# Shaping a nanobody against holo-[acyl-carrier-protein] synthase

The surface this nanobody covers consists of a helix, the loop leading into it and the neighbouring strands of holo-[acyl-carrier-protein] synthase from a Chloroflexota bacterium. Every structure and every verdict on binding here comes from calculation, not from experiment.

Target sequence: MLRDPSYQHELPALGVDIVRVERIAGVLQRHPTRFEARVLTDAERSYVRARPENMAGRWAAKEAVSKVLGLGVRGIGWREIEIERLSTGQPMVRLHGNAALRAVQLGIAAIAVSITHEREYAVAVAFGQRTAIEA

Starting nanobody: QVQLVESGGGLVQAGGSLRLSCAASGYTISTYNLGWYRQAPGKERELVAGISDDDDYKYYADSVKGRFTISRDNAKNTVYLQMNSLKPEDTAVYYCAAIKQGYRLNLYWGQGTQVTVSS

Backbone model:
């Protein structure tokens, strides 16, 4: 008895990403407004304020969440995966548009994220909480 | 309480067209992401078309791209799926879904409407 294709639907959906802050700083230098505008909501831009370490954290978080939602999903923009900062400083995931619809298709009711960074790296982990899809 | 009622399903010949409607009550759809899902016998429910709460993004499954169009009329609190060039493979129960934004996704489904495409 090897693997059963349905077994994968019982496990939590996880995503992880690591990114070099230096790489993000380079992208921001080459594309100072275009990169942020394509990736961040207006609320996220107010937090990030073009600081490379903050941007690296958001990028890593969005990448980790995108892995929870599955690679290759068309029609989902990076702005549809919003990493909101609560008053406590805690990051929270808010899904918009087709990202939200994709999560429902996969049976994911919520996504938690944790972000940390040092001077050189940002790391984010995302965890999708599954629930029954059928109403 | 949020309620969604689908209509417009039926029996249609291959190559024909149908327009599905989903009327919402108990909330204003302009603040929700909206989707059409379908479920054929023996298959899992799949997202067919989606439209973001600000209409900036529309999604279509590869199997329906170019043939189906999602739209909404906020004044009528209704979302539509125009289905053209229908194929027997499109036969399914079609469900409207509304998704409230938040840290948890609150999903509201309609009852479904049957679409049957005969060859």
């Amino acid at each position: 008895m090897l693997r059963d294709p349905s077994y994968q639907h019982e496990l939590p959906a996880l995503g992880v990403d690591i990114v070099r802050v230096e790489r993000i700083a380079g992208v921001l230098q080459r594309h100072p407004t275009r990169f942020e505008a394509r990736v961040l909501t207006d609320a996220e831009r107010s937090y990030v304020r073009a600081r490379p370490e903050n941007m690296a954290g958001r990028w890593a978080a969005k990448e980790a969440v995108s892995k929870v939602l599955g690679l290759g999903v068309r029609g989902i923009g990076w702005r549809e995966i919003e990493i909101e900062r609560l008053s406590t400083g805690q990051p929270m995931v808010r899904l918009h548009g087709n990202a939200a619809l994709r999560a429902v298709q996969l049976g994911i009711a919520a996504i938690a994220v944790s972000i940390t960074h040092e001077r050189e790296y940002a790391v984010a982990v995302a965890f999708g909480q599954r629930t029954a899809i059928e109403a | 309480q949020v309620q969604l009622v689908e209509s417009g399903g039926g029996l249609v010949q291959a190559g024909g067209s149908l327009r599905l409607s989903c009327a919402a009550s108990g909330y204003t759809i302009s603040t929700y992401n909206l989707g059409w899902y379908r479920q054929a016998p023996g298959k899992e429910r799949e997202l067919v078309a989606g439209i973001s709460d600000d209409d900036d993004y529309k999604y279509y499954a590869d199997s329906v791209k170019g043939r189906f169009t999602i739209s909404r009329d906020n004044a009528k609190n209704t979302v539509y799926l125009q289905m053209n060039s229908l194929k027997p493979e499109d036969t399914a129960v079609y469900y409207c879904a509304a998704i409230k934004q938040g840290y948890r996704l609150n999903l509201y489904w309609g009852q479904g409407t049957q679409v049957t495409v005969s060859s």

Residues are numbered sequentially along each chain, without an antibody numbering scheme. At the outset, the binder's CDR3 reaches across the strands and helix, CDR1 meets the loop, and framework residues lie against the helix. Each design is built on the best design so far and compared with it.

## 1. Q101E/L105N

This pair of CDR3 mutations comes out far behind in the prediction, and neither is kept. In the starting binder, Gln101 hydrogen-bonds to the target's His96, while Leu105 rests against target Ala100 and pairs its backbone with target Ala109. The variant has no reliable modelled position. Added charge and lost hydrophobic contact are both possible causes.

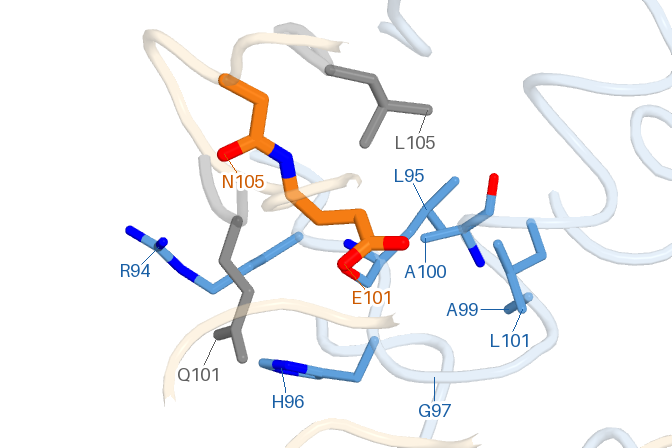
Q101E/L105N laid onto the earlier pose, with old side chains in gray, new ones in orange and target residues, including His96 and Ala100, in blue. Throughout, dashed lines are the polar contacts of just the one model drawn; only those that persist from model to model count as bonds in the text.

## 2. Y59V/Y103E

The prediction puts Y59V/Y103E behind, so the starting design stays. The binder's Tyr59, in CDR2, touches target Arg74 and Asn98, and its Tyr103, in CDR3, hydrogen-bonds to target Glu84 and leans on Met92. A glutamate might be repelled by Glu84, but the variant cannot be placed with confidence, and either mutation could be responsible.

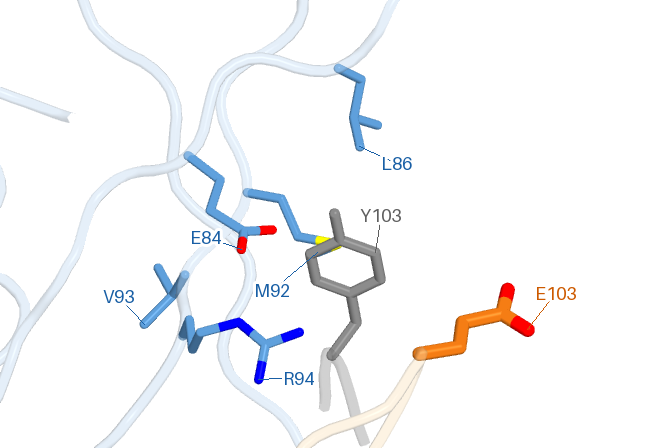
Y103E beside the target's Glu84, Met92 and Arg94.

## 3. Q101F

Q101F comes out ahead in the prediction and becomes the best design so far. The glutamine's hydrogen bond to target His96 is gone. Instead, the phenylalanine settles among the target's Leu95, Ala103, Ala109 and Ala110, and its backbone hydrogen-bonds to that of Leu95. Burying a ring in this nonpolar pocket probably explains the gain.

The whole binder also shifts. Its Tyr37 and Leu47 lose contacts with target Leu101, its Ser52 reaches target Gly97, and its Asp54 approaches the like-charged target Glu80.

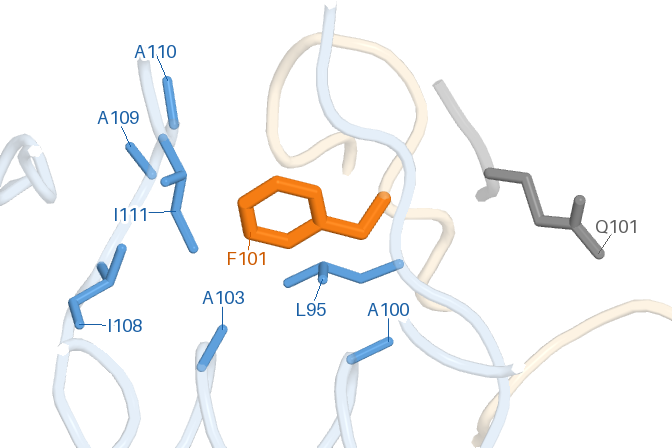
Q101F among the target's Leu95, Ala103, Ala109 and Ala110.

## 4. D54T

With D54T in CDR2, the design comes out level in the prediction and is not carried forward. Threonine removes the negative charge near the target's Glu80 and only grazes that residue and Gly97. The apparent repulsion seems to cost little.

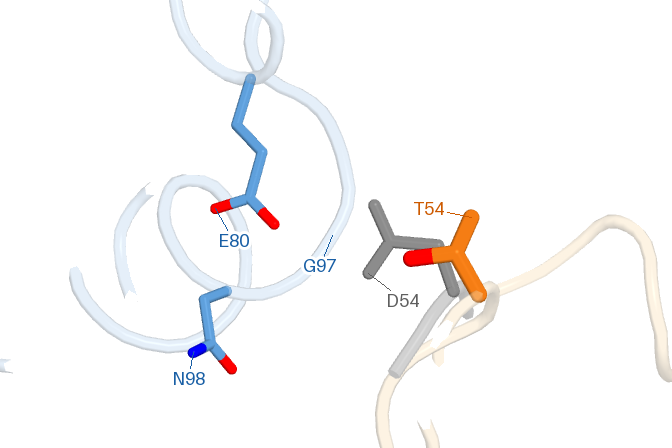
D54T near the target's Glu80, Gly97 and Asn98.

## 5. Y59F

Y59F leaves the prediction about even, and the tyrosine stays. In this pose, either ring lies against the target's Gln105. The hydroxyl has no hydrogen bond to the target, which may be why its removal goes unnoticed.

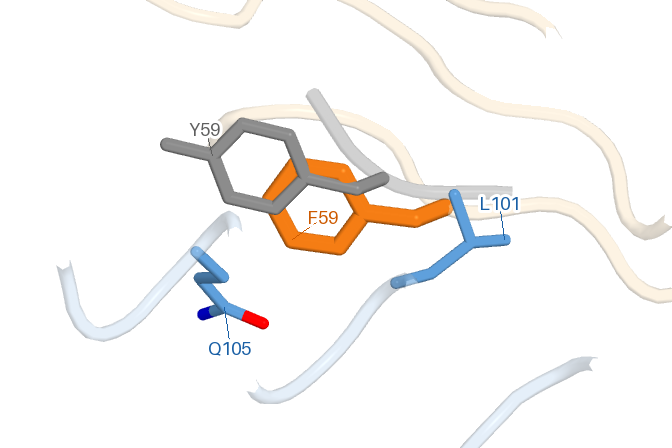
Y59F next to the target's Leu101 and Gln105.

## 6. D53S/I99P

Together, D53S and I99P fall far behind in the prediction and are dropped. The binder's Asp53, in CDR2, only brushes target His96 and Gly97, while its Ile99, at the base of CDR3, meets target Val104. No dependable pose emerges for the variant. Proline may distort CDR3, although the serine's share is unknown.

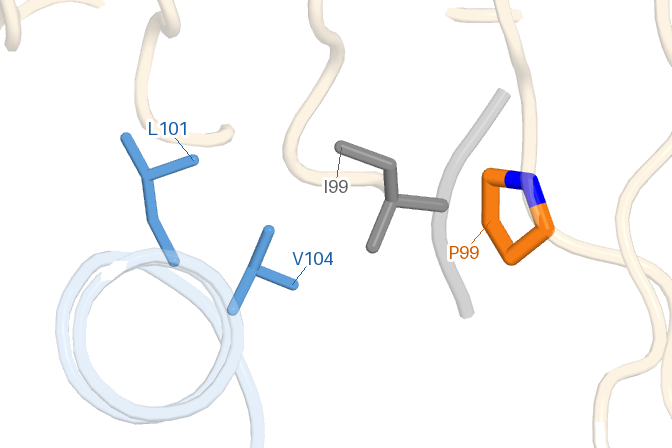
I99P laid onto the earlier pose, beside the target's Leu101 and Val104.

## 7. S52I/F101P

The S52I/F101P design lands far behind in the prediction and is discarded. Its placement is uncertain, but chemistry suggests reasons. Proline lacks both the backbone NH and the ring that the binder's Phe101 can offer around target Leu95. In CDR2, isoleucine may crowd the spot where Ser52 meets target Gly97.

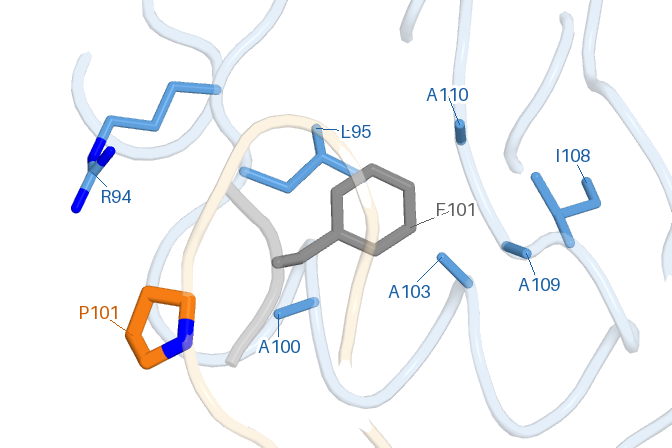
F101P with the target's Leu95, Ala103, Ala109 and Ala110.

## 8. D54G/Y103W

D54G/Y103W ends up roughly tied in the prediction, so Q101F remains the only retained mutation. Glycine removes the charge near target Glu80 and makes no lasting contact. Tryptophan does what the tyrosine did, hydrogen-bonding to target Glu84 and covering Leu86, Met92 and Arg94. The binder's Phe101 also reaches target Ile108, without evident benefit.

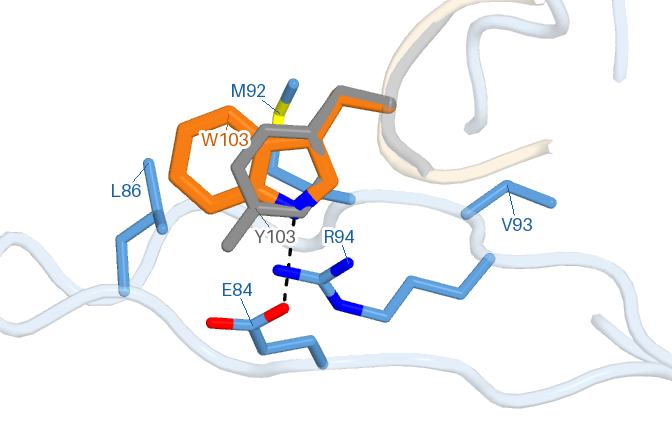
Y103W by the target's Glu84, Leu86, Met92 and Arg94.

## 9. G102E/L105T

These CDR3 mutations come out ahead in the prediction, and both are carried forward. Where the binder's Gly102 only skimmed the target strand, Glu102 lies along target Arg94 and forms a salt bridge with it. Thr105 gives up the leucine's contact with target Val104, but keeps the backbone pairing with Ala109 and adds hydrogen bonds to the backbone of Ile108 and Ala109.

The pose moves again. The binder's Asn33 now touches target His96 and Ala100, and its Tyr37 regains a hydrogen bond to the backbone of target Leu101, while some CDR2 contacts lapse. Charge pairing is a plausible contributor, but neither mutation is tested alone.

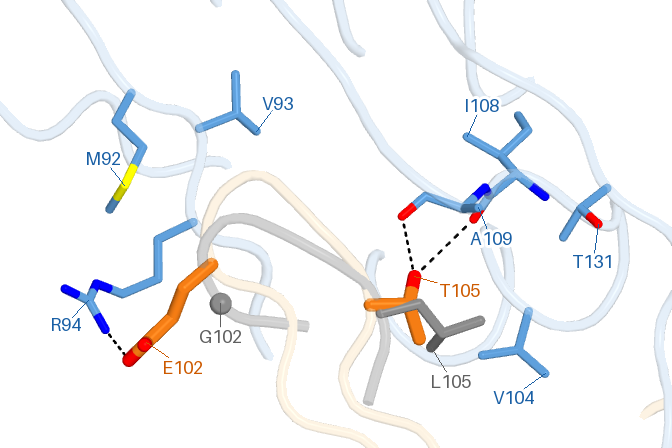
G102E/L105T with the target's Arg94, Val104, Ile108 and Ala109.

## 10. N33W

N33W, in CDR1, drops far behind in the prediction, and the asparagine is retained. It fits against the target's His96 and Ala100 and hydrogen-bonds to the backbone of Gly97. With tryptophan, the model finds no convincing arrangement, probably because the large ring cannot fit so close to the loop.

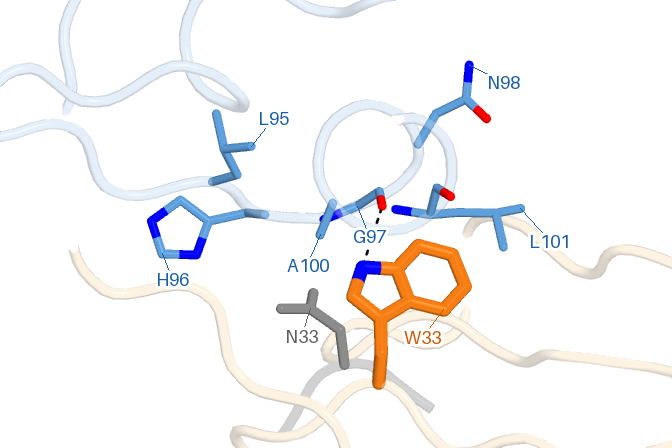
N33W beside the target's His96, Gly97 and Ala100.

## 11. S52T

The prediction places S52T far behind, so serine stays. Threonine actually makes closer contact with target Gly97, which serine now only grazes. However, the binder's Asn33 loses its contacts with target His96 and Ala100, and its Asp53 loses a hydrogen bond to His96. Its Ile99 gains contact with target Ala100, apparently too little to compensate. The extra methyl group seems to disturb the fit of its neighbours, which would also agree with the isoleucine result in design 7.

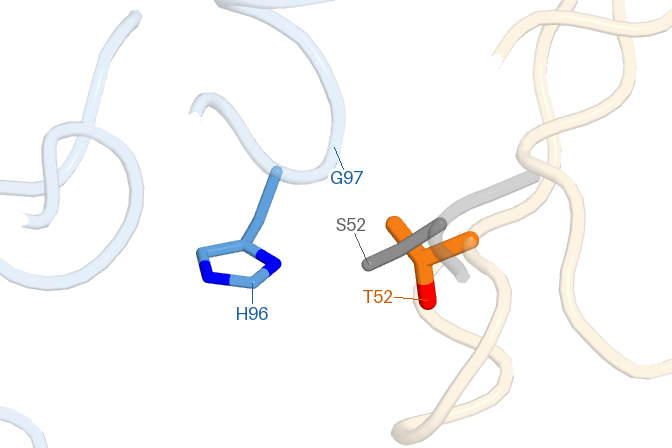
S52T next to the target's His96 and Gly97.

## 12. Y57H/Y103G

Y57H/Y103G comes out far ahead in the prediction and takes over as the best design so far. Neither residue at CDR2 position 57 holds a persistent contact with the target. By now, the binder's Tyr103 lies against target Met92, Ile111 and Ala112, and its backbone hydrogen-bonds to target Val93 and Ile111. Glycine gives up the ring contacts but keeps those bonds.

Nearby, the binder's Glu102 gains contact with target Met92 and its Arg104 with target Ala110, while its Thr105 loses the extra hydrogen bonds from design 9. Glycine may let CDR3 settle more comfortably between the strands. The contacts alone do not explain so large a gain, and His57 may contribute indirectly.

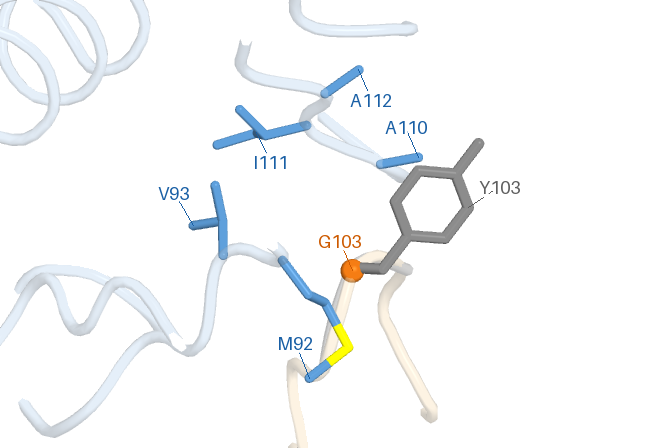
Y103G among the target's Met92, Val93, Ile111 and Ala112.

## 13. D54I

D54I comes out neither ahead nor behind in the prediction and is set aside. Aspartate and isoleucine both rest against the target's His96, suggesting that this contact depends little on charge or polarity.

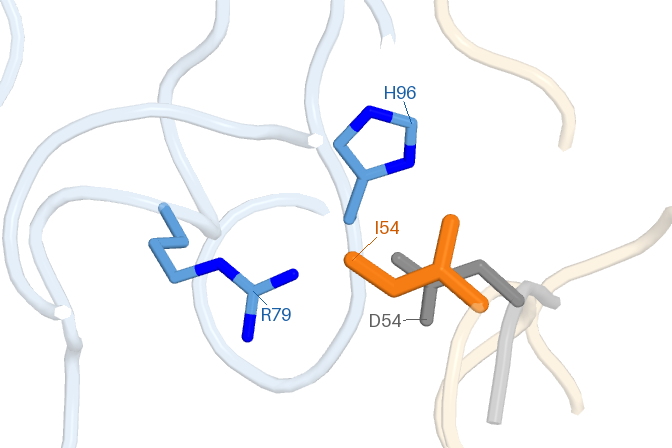
D54I near the target's Arg79 and His96.

## 14. Y59F/F101Y

This exchange of aromatic residues falls behind in the prediction and is not adopted. The binder's Tyr59 now hydrogen-bonds to target Glu80 and touches Gly97, Asn98 and Leu101. Phenylalanine loses the bond and the Leu101 contact, so the neutral result in design 5, in a different pose, need not apply.

The binder's Tyr101 keeps the pocket contacts and adds hydrogen bonds to the backbone of target Ile108 and Ala110. The loss could reflect removing a useful hydroxyl at 59, burying one in a nonpolar pocket at 101, or both.

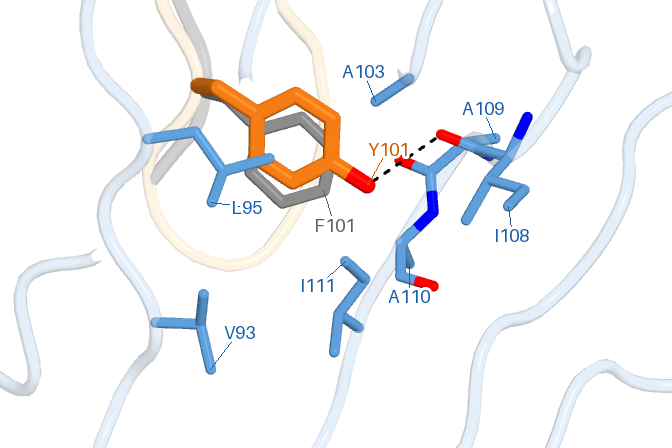
F101Y amid the target's Leu95, Ala103, Ile108 and Ala110.

## 15. T28S/D54I

With T28S/D54I the prediction is essentially unchanged, and neither mutation is kept. Position 28, in CDR1, stays clear of the target with either side chain. Isoleucine at 54 again simply takes over the aspartate's contact with target His96.

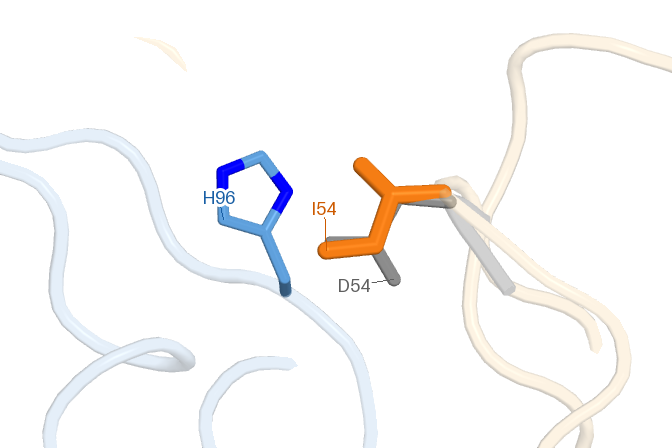
D54I beside the target's His96.

## The best design

Design 12 is the best overall, combining Y57H/Q101F/G102E/Y103G/L105T. It comes out far ahead of the starting nanobody in the prediction, with a confidently modelled interface.

Final sequence: QVQLVESGGGLVQAGGSLRLSCAASGYTISTYNLGWYRQAPGKERELVAGISDDDDHKYYADSVKGRFTISRDNAKNTVYLQMNSLKPEDTAVYYCAAIKFEGRTNLYWGQGTQVTVSS

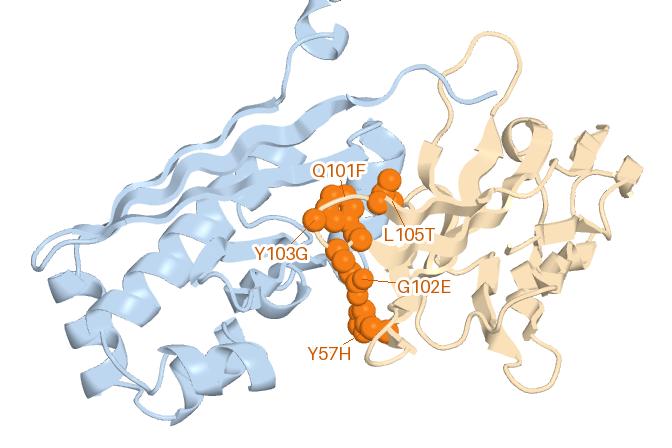
The final complex, with the target in pale blue, the binder in pale orange and the side chains that differ from the start as orange spheres.

## What this target wants from a binder

The predictions favor a CDR3 whose backbone pairs with the target's strands at Val93, Leu95, Ala109 and Ile111. The clearest side-chain preference is phenylalanine at binder position 101, filling the nonpolar pocket around target Leu95 and Ala103. The favored loop also has Glu102 opposite target Arg94, glycine at 103 and threonine at 105, although each arrived alongside another mutation.

At the target's His96–Gly97 loop, the predictions favor compact polar residues, namely the binder's Asn33 and Ser52, with Asp53 hydrogen-bonding to His96. The binder's Tyr59 reaches target Glu80, and its Tyr37, Leu47, Ile99, Leu107 and Trp109 supply aromatic and hydrophobic cover for the helix around target Leu101 and Val104. Binder position 54 tolerates varied side chains but gains nothing from those tried.

The predictions argue most directly against extra bulk at binder positions 33 and 52. With less certainty, because they come from paired mutations, they also discourage proline at 99 or 101, glutamate at 101 or 103, and removing the tyrosine at 59 once it bonds to the target.